The starting design was a 126-residue nanobody set against a gammaproteobacterial protein of the phage N4 Gp49/Sf6 gene 66 family.

Target sequence: MTERVTQEHLESIITDKKFHRLTETLTICVLTLRNGFTVTGESACVSPATYNQEIGERIAFENAFNKLWQLEGYVLKNKLAGF

Starting nanobody: QVQLVESGGGLVQAGDSLRLSCAASGRTSGIKYSGWFRQALGKEREFVAVISRYVGFTYYTDSVKGRFTISRDNAKNTVYLQMNSLKPEDTAVYYCARSDKPMTQDFYDEDYYDYWGQGTQVTVSS

Predicted starting complex, target first:
Amino acid sequence: MTERVTQEHLESIITDKKFHRLTETLTICVLTLRNGFTVTGESACVSPATYNQEIGERIAFENAFNKLWQLEGYVLKNKLAGF
Amino acid sequence: QVQLVESGGGLVQAGDSLRLSCAASGRTSGIKYSGWFRQALGKEREFVAVISRYVGFTYYTDSVKGRFTISRDNAKNTVYLQMNSLKPEDTAVYYCARSDKPMTQDFYDEDYYDYWGQGTQVTVSS
Repeated sequence: MTERVTQEHLESIITDKKFHRLTETLTICVLTLRNGFTVTGESACVSPATYNQEIGERIAFENAFNKLWQLEGYVLKNKLAGF
Repeated sequence: QVQLVESGGGLVQAGDSLRLSCAASGRTSGIKYSGWFRQALGKEREFVAVISRYVGFTYYTDSVKGRFTISRDNAKNTVYLQMNSLKPEDTAVYYCARSDKPMTQDFYDEDYYDYWGQGTQVTVSS
């Protein structure tokens, strides 16, 4: 465990990544972490005419990945503080 | 509040390169994505490029693909636009914009950006 969370660490704890188009304008990314915990992110657009699957998946992944920083930051802070 | 300051604009010749910088100050920890827009004289402001904060998703308007590269330095709260092979039609005021809301697929719509710089002029002579 380093004294900080890194991009490489966060990438290493993802064990599964799935995408679902839930509506004409909404894509969801579901990340499963090494400990079985799940995290989601979404990507939306105003109109079905502007929907793009590849872009939507990349944005949904960004938004899901964003949540990992705070989760792993809390874990690291606890470890450094002796919890 | 977030303040954005662009720099790096200027007068160059066609084929030249420029690098724009956008430094952010204030409450920057909440920024989720950043973009560049440009406005040529007499025209509507248009999307140029976007970059997401964490995984670095990028997207470019068609007219600049392969010539412009957006990048970020999160430690310095700075976003860059490297503009290569400049053309006279790239002449515009370039604006940095940022959002503290989760990114959506409507990232090319200026209404989705919360913070804007004053703009920097780029002029490309033939």

All structures and shifts in binding described here were computed, not measured. Numbering runs sequentially along each chain rather than following an antibody scheme.

The binder sat mainly on two loops. CDR2 lay along the target's helical surface from I55 to W69, gathering hydrogen bonds around target E62. CDR3 met the same surface near target I59 and reached across to the target's S43, A44, C45 and V46.

The first step combined Y54->N, Q105->E and D106->S. Binder Y54 had rested on target N66 and W69, Q105 had hydrogen-bonded to target S43, A44 and N52, and D106 had touched target C45 and V46. Predicted engagement improved, and this design became the baseline, the one on which further changes were built. N54 now hydrogen-bonded to target E62, N66 and W69, and through its backbone to Q7. E105 kept the bond to target S43 but lost those to A44 and N52, while S106 only grazed target V46. An amide can both donate and accept hydrogen bonds, making N54 a plausible contributor, though no change was isolated.

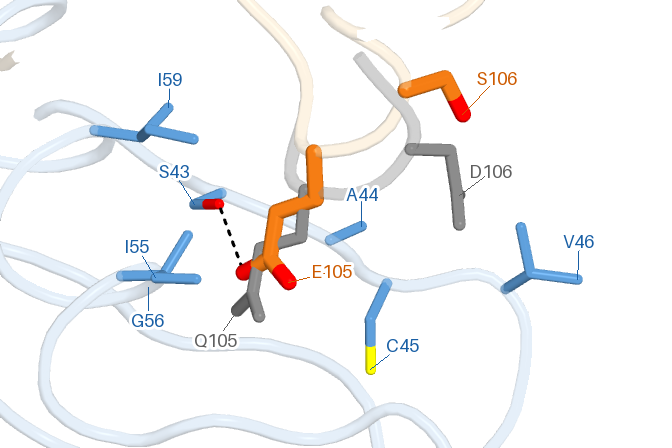
Q105->E and D106->S near target S43, A44, C45 and V46, with old side chains gray, new ones orange and target residues blue. In every panel, a dashed line is a polar contact in that particular model; some don't hold up in repeat predictions, and the text doesn't count them.

Next came N54->I, F57->Y and Y59->A. Binder N54 held its polar network, F57 lay against target I55, R58 and I59, and Y59 touched target I55. With these installed, the nanobody was predicted to be a far inferior binder, and no reliable bound arrangement emerged. Isoleucine's side chain cannot hydrogen-bond and alanine cannot fill a ring's space, so several supports may have gone at once.

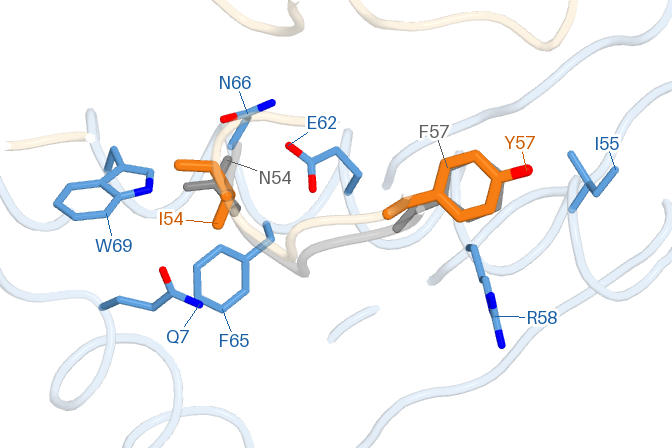
N54->I and F57->Y beside target I55, R58, E62, N66 and W69.

M103->L and E105->M altered CDR3. Binder M103 had leaned on target I59 and bonded through its backbone to N63, while E105 had bonded to target S43. The modelled association was much weaker than the baseline's, with no dependable placement. Losing the polar group at 105 or adding a branch at 103 could each have been responsible.

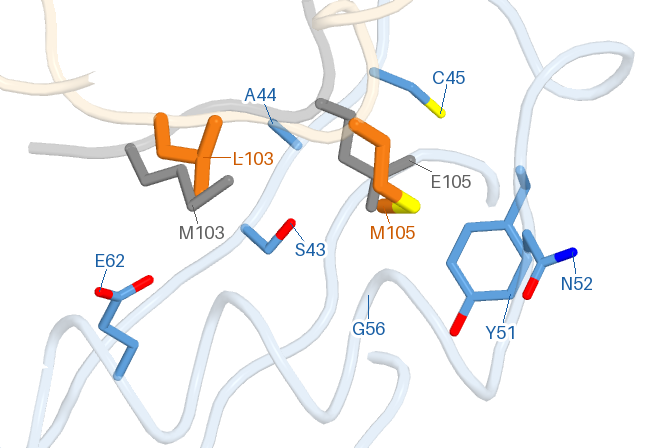
E105->M and M103->L with target S43, A44, C45 and E62.

The following step paired S52->V with N54->S. Both original binder residues hydrogen-bonded to target E62. The variant appeared, in the prediction, to bind far less tightly, and its position was uncertain. Valine has no hydroxyl to offer a carboxylate, and serine is probably too short to span the partners that asparagine reached.

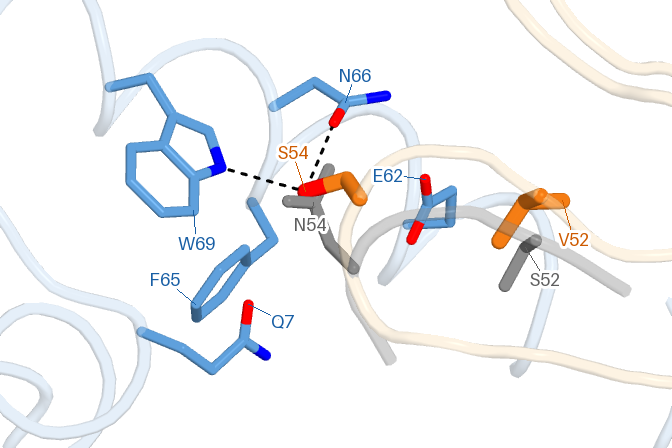
N54->S and S52->V near target E62, N66 and W69.

N54->S was then combined with V55->D. Next to the binder's N54 network, V55 had nestled against target F61, E62 and F65. Predicted recognition was much poorer, with no trustworthy complex to inspect. Aspartate would bring a negative charge beside two aromatic rings and a glutamate, a likely penalty, although its effect cannot be separated from the serine's.

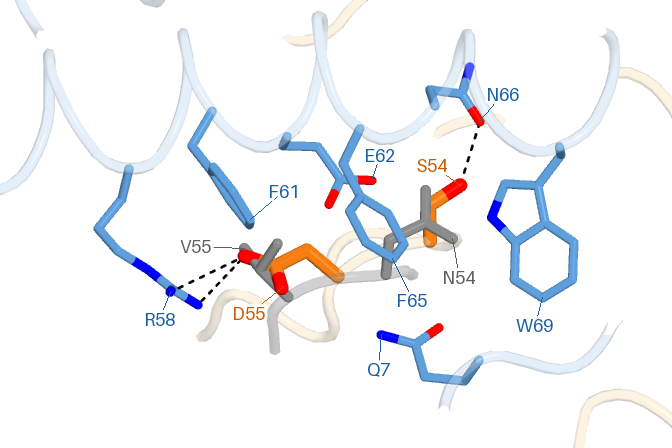
N54->S and V55->D among target F61, E62, F65 and N66.

F57->N was made alone, at the binder ring that covered target I55, R58 and I59. Computed engagement fell sharply relative to the baseline, and the nanobody found no convincing seat. A small polar amide presumably could not replace the broad nonpolar face that phenylalanine laid on the helix.

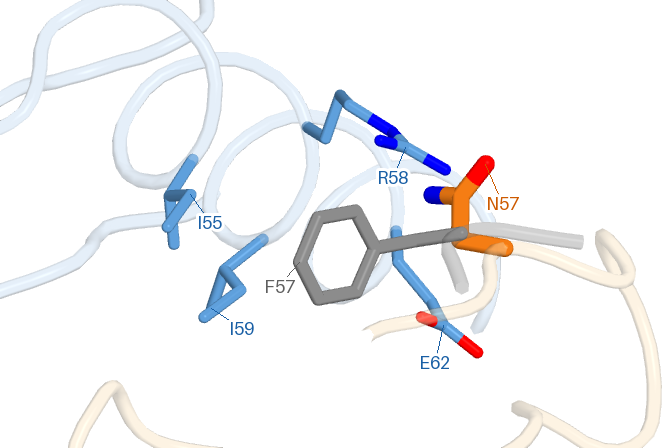
F57->N facing target I55, R58, I59 and E62.

D100->A changed a binder CDR3 residue that had no persistent contact with the target. The result was a superior binder by prediction, and it became the baseline. A100 made no lasting contact either, though binder E105 gained packing against target S43. The contacts do not really explain the gain; removing the charge may have affected how the loop settled.

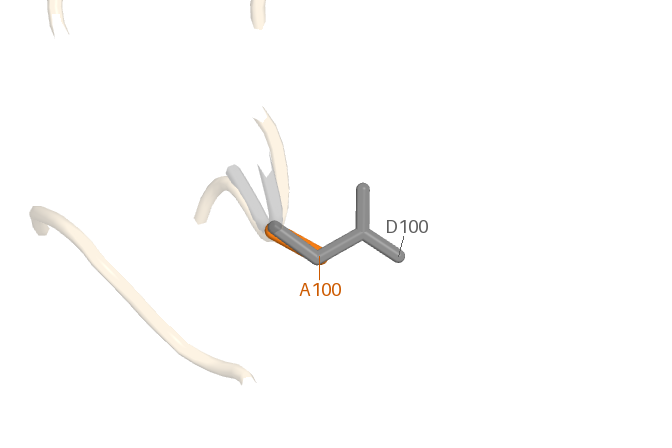
D100->A, with no target residue near enough to be drawn.

V55->F and Y108->W came together. Binder V55 had touched target F61, E62 and F65, with backbone bonds to R58 and E62, whereas Y108 had no regular partner on the target. The computed association was stronger, and both changes were carried forward. F55 kept valine's packing partners and added target E11, although its backbone bond to R58 went, as did binder R53's to target E62. W108 made no stable contact. Fuller coverage of the aromatic patch is an attractive explanation, but an indirect contribution from W108 remains possible.

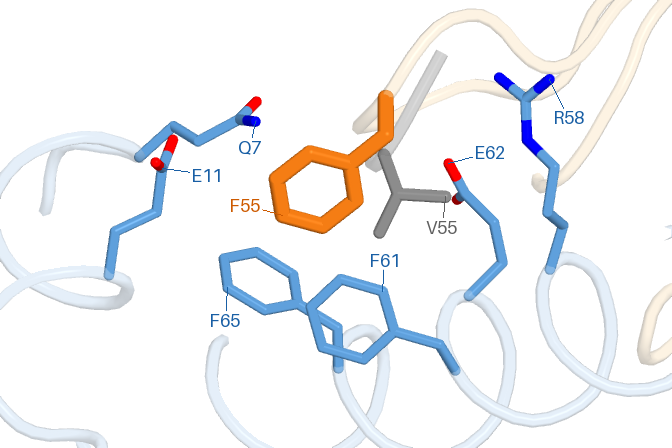
V55->F beside target E11, F61, E62 and F65.

M103->L was then made by itself, replacing the binder methionine that rested on target I59. This variant was expected to bind much less tightly than the baseline. L103 kept the contacts with target I59 and N63 and added E62, but binder N54 lost its hydrogen bonds to E62, and S52 its packing there. The branched leucine may have disturbed the glutamate on which CDR2 converged. A new contact can come at the expense of others.

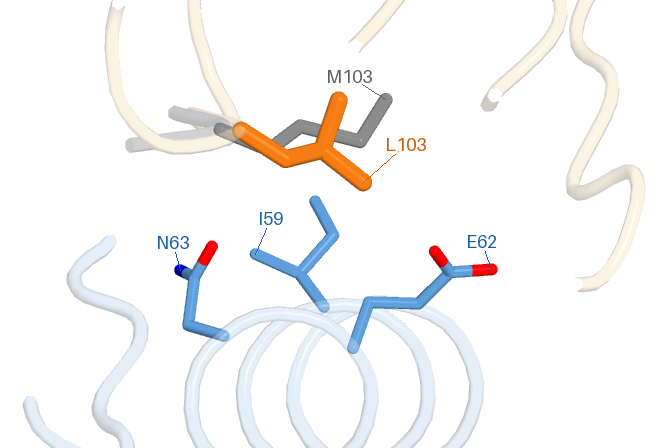
M103->L with target I59, E62 and N63.

N54->K replaced the binder amide that bonded to target E62, N66 and W69. Modelled recognition was far poorer, and no binding geometry could be assigned with confidence. Lysine might seem a natural partner for a glutamate, but it is longer and its side chain only donates hydrogen bonds, so it probably could not reproduce the compact network.

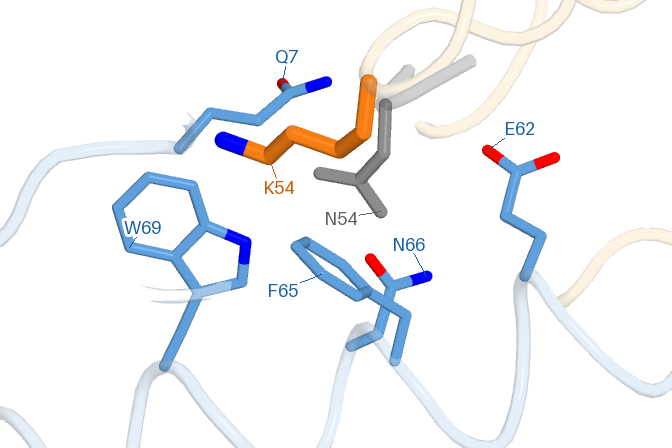
N54->K near target Q7, E62, F65, N66 and W69.

In the binder's CDR1, K32->Y changed a residue that lay against target N66. Predicted engagement was greatly reduced. Y32 still touched N66, so the contacts leave this unexplained. Lysine's flexibility may have mattered, or its positive charge near a helix bearing acidic groups.

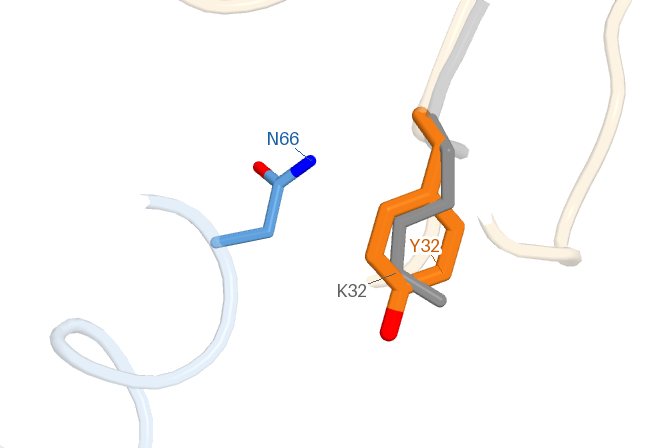
K32->Y next to target N66.

K32->E and F57->H followed, changing the binder's lysine on target N66 and its ring on target I55, R58 and I59. The pair gave a markedly inferior predicted binder. E32 hydrogen-bonded to target N66, and H57 to target E62, but H57 left both isoleucines and binder N54 lost its bonds to E62. Histidine may have competed for that glutamate, or the charge reversal at 32 may have been costly.

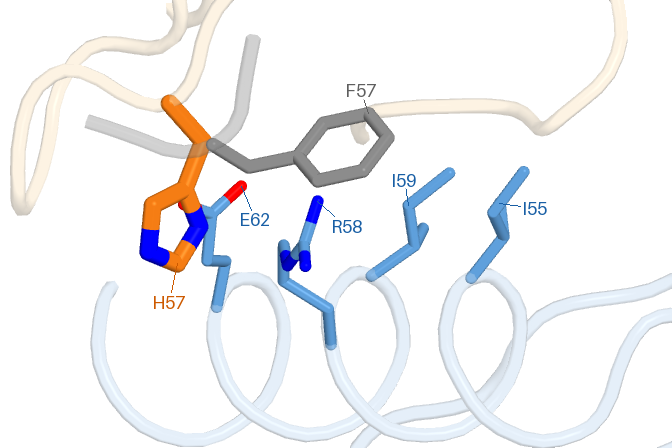
F57->H beside target I55, R58, I59 and E62.

F57->N was repeated on the current baseline, where binder F57 still covered target I55, R58 and I59. The predicted association was weaker, though the drop was smaller than before. N57 only brushed target R58 and E62, and binder F55 lost its backbone bond and packing with E62. This suggests that the ring at 57 also helped seat its neighbours.

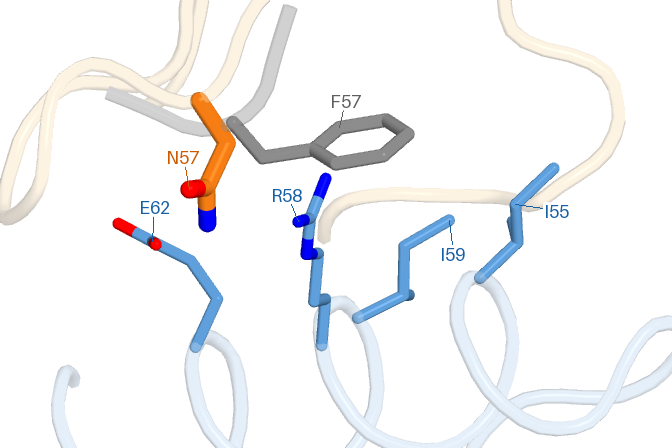
F57->N with target I55, R58, I59 and E62.

R53->M changed a binder arginine that, in this baseline, leaned on target W69. The modelled nanobody bound less tightly. M53 had no consistent target contact, and although binder F57 gained contact with target E62, N54 lost its hydrogen bonds to target E62 and W69. Arginine may have helped hold the adjacent asparagine in position.

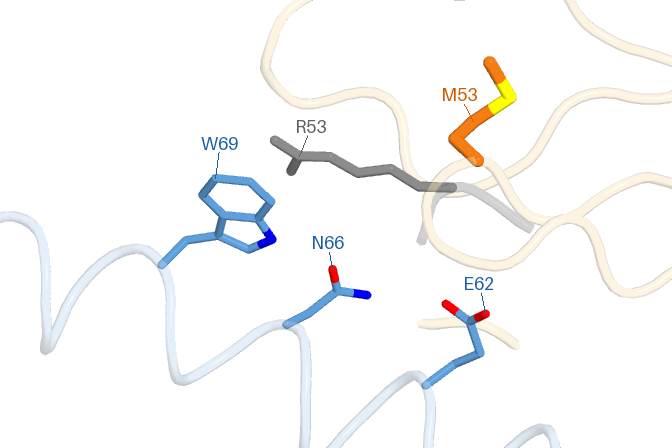
R53->M near target E62, N66 and W69.

F107->Y added a hydroxyl to a binder CDR3 ring that touched target I59. Predicted recognition was better, and the variant became the baseline. Y107 only skimmed I59, and binder F57 came away from target I55 and I59. These losses do not account for the improvement. Tyrosine might simply have tolerated a partly exposed position better.

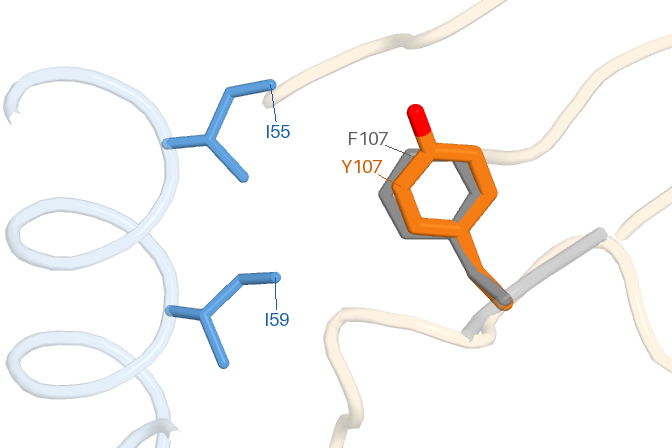
F107->Y beside target I55 and I59.

G56->N and Y59->N were made together. Binder G56 had lightly met target E62, and Y59 had rested on target I55. Computed engagement dropped steeply, leaving no credible bound structure. Glycine may have allowed a backbone turn that CDR2 needed, and a ring at 59 probably suited isoleucine better than an amide, but the step cannot distinguish these effects.

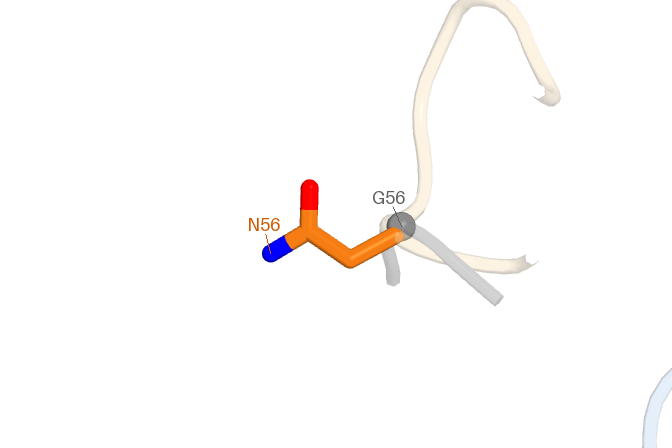
G56->N, with no target residue close enough to be shown.

N54->Y, F57->I and E105->Q restored two starting residues and introduced a branched one. Binder N54 had bonded to target E62, N66 and W69, F57 had touched target R58 and E62, and E105 had bonded to target S43. With all three installed, the predicted binder was far inferior. Y54 kept its backbone bonds but lacked the side-chain network, and I57 touched only target R58. Q105 regained its backbone pairing with target A44, and binder R53 its backbone bond to target E62. The losses at 54 and 57 plausibly outweighed these gains, though the blame cannot be apportioned.

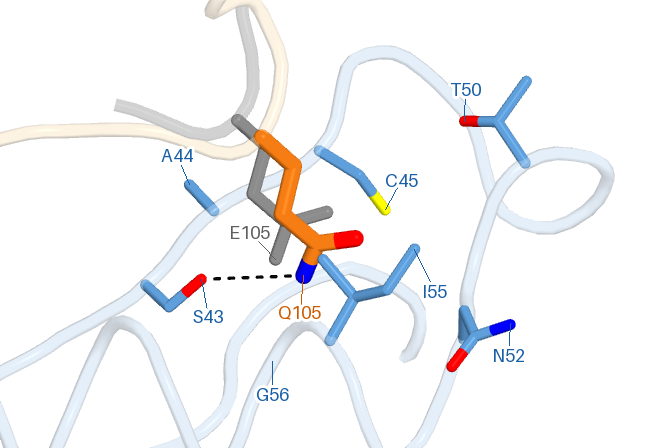
E105->Q among target S43, A44, C45, I55 and G56.

The best design was therefore the baseline reached with F107->Y, which also carried Y54->N, V55->F, D100->A, Q105->E, D106->S and Y108->W. It was predicted to bind far better than the start, with a confidently modelled interface.

Final nanobody: QVQLVESGGGLVQAGDSLRLSCAASGRTSGIKYSGWFRQALGKEREFVAVISRNFGFTYYTDSVKGRFTISRDNAKNTVYLQMNSLKPEDTAVYYCARSAKPMTESYWDEDYYDYWGQGTQVTVSS

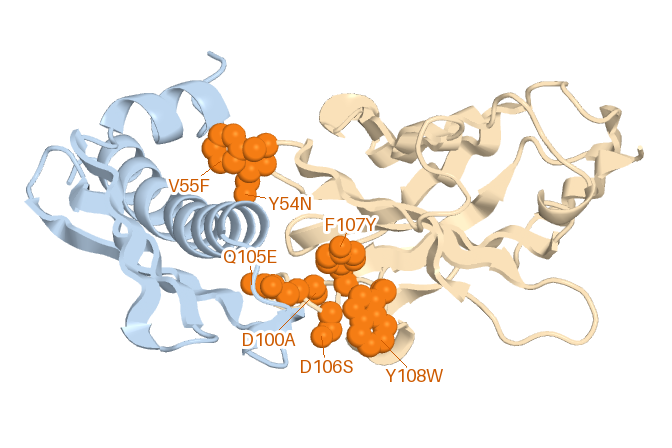
The whole final complex, with the target pale blue, the binder pale orange and side chains that differ from the start as orange spheres.

The predictions favor a binder whose CDR2 is organized around target E62. That means a small hydroxyl at binder position 52, asparagine at 54 to link target E62, N66 and W69, and a nonpolar residue at 55, phenylalanine in the best design, over target F61 and F65. They also favor binder F57 against target R58, with K32 and R53 near target N66. Binder G56 and Y59 are worth keeping, though neither was changed alone. In CDR3, the preferred arrangement has unbranched M103 on target I59 and a hydrogen-bonding side chain at 105 facing target S43. Binder A100 and Y107 helped for reasons the contacts did not reveal.

The predictions disfavor lysine at binder position 54, asparagine at 57, leucine at 103, tyrosine at 32 and methionine at 53. Acidic residues at 32 or 55 look risky too, on the weaker evidence of combined changes. Above all, they argue against gaining a new contact at the cost of the hydrogen bonds between binder N54 and target E62.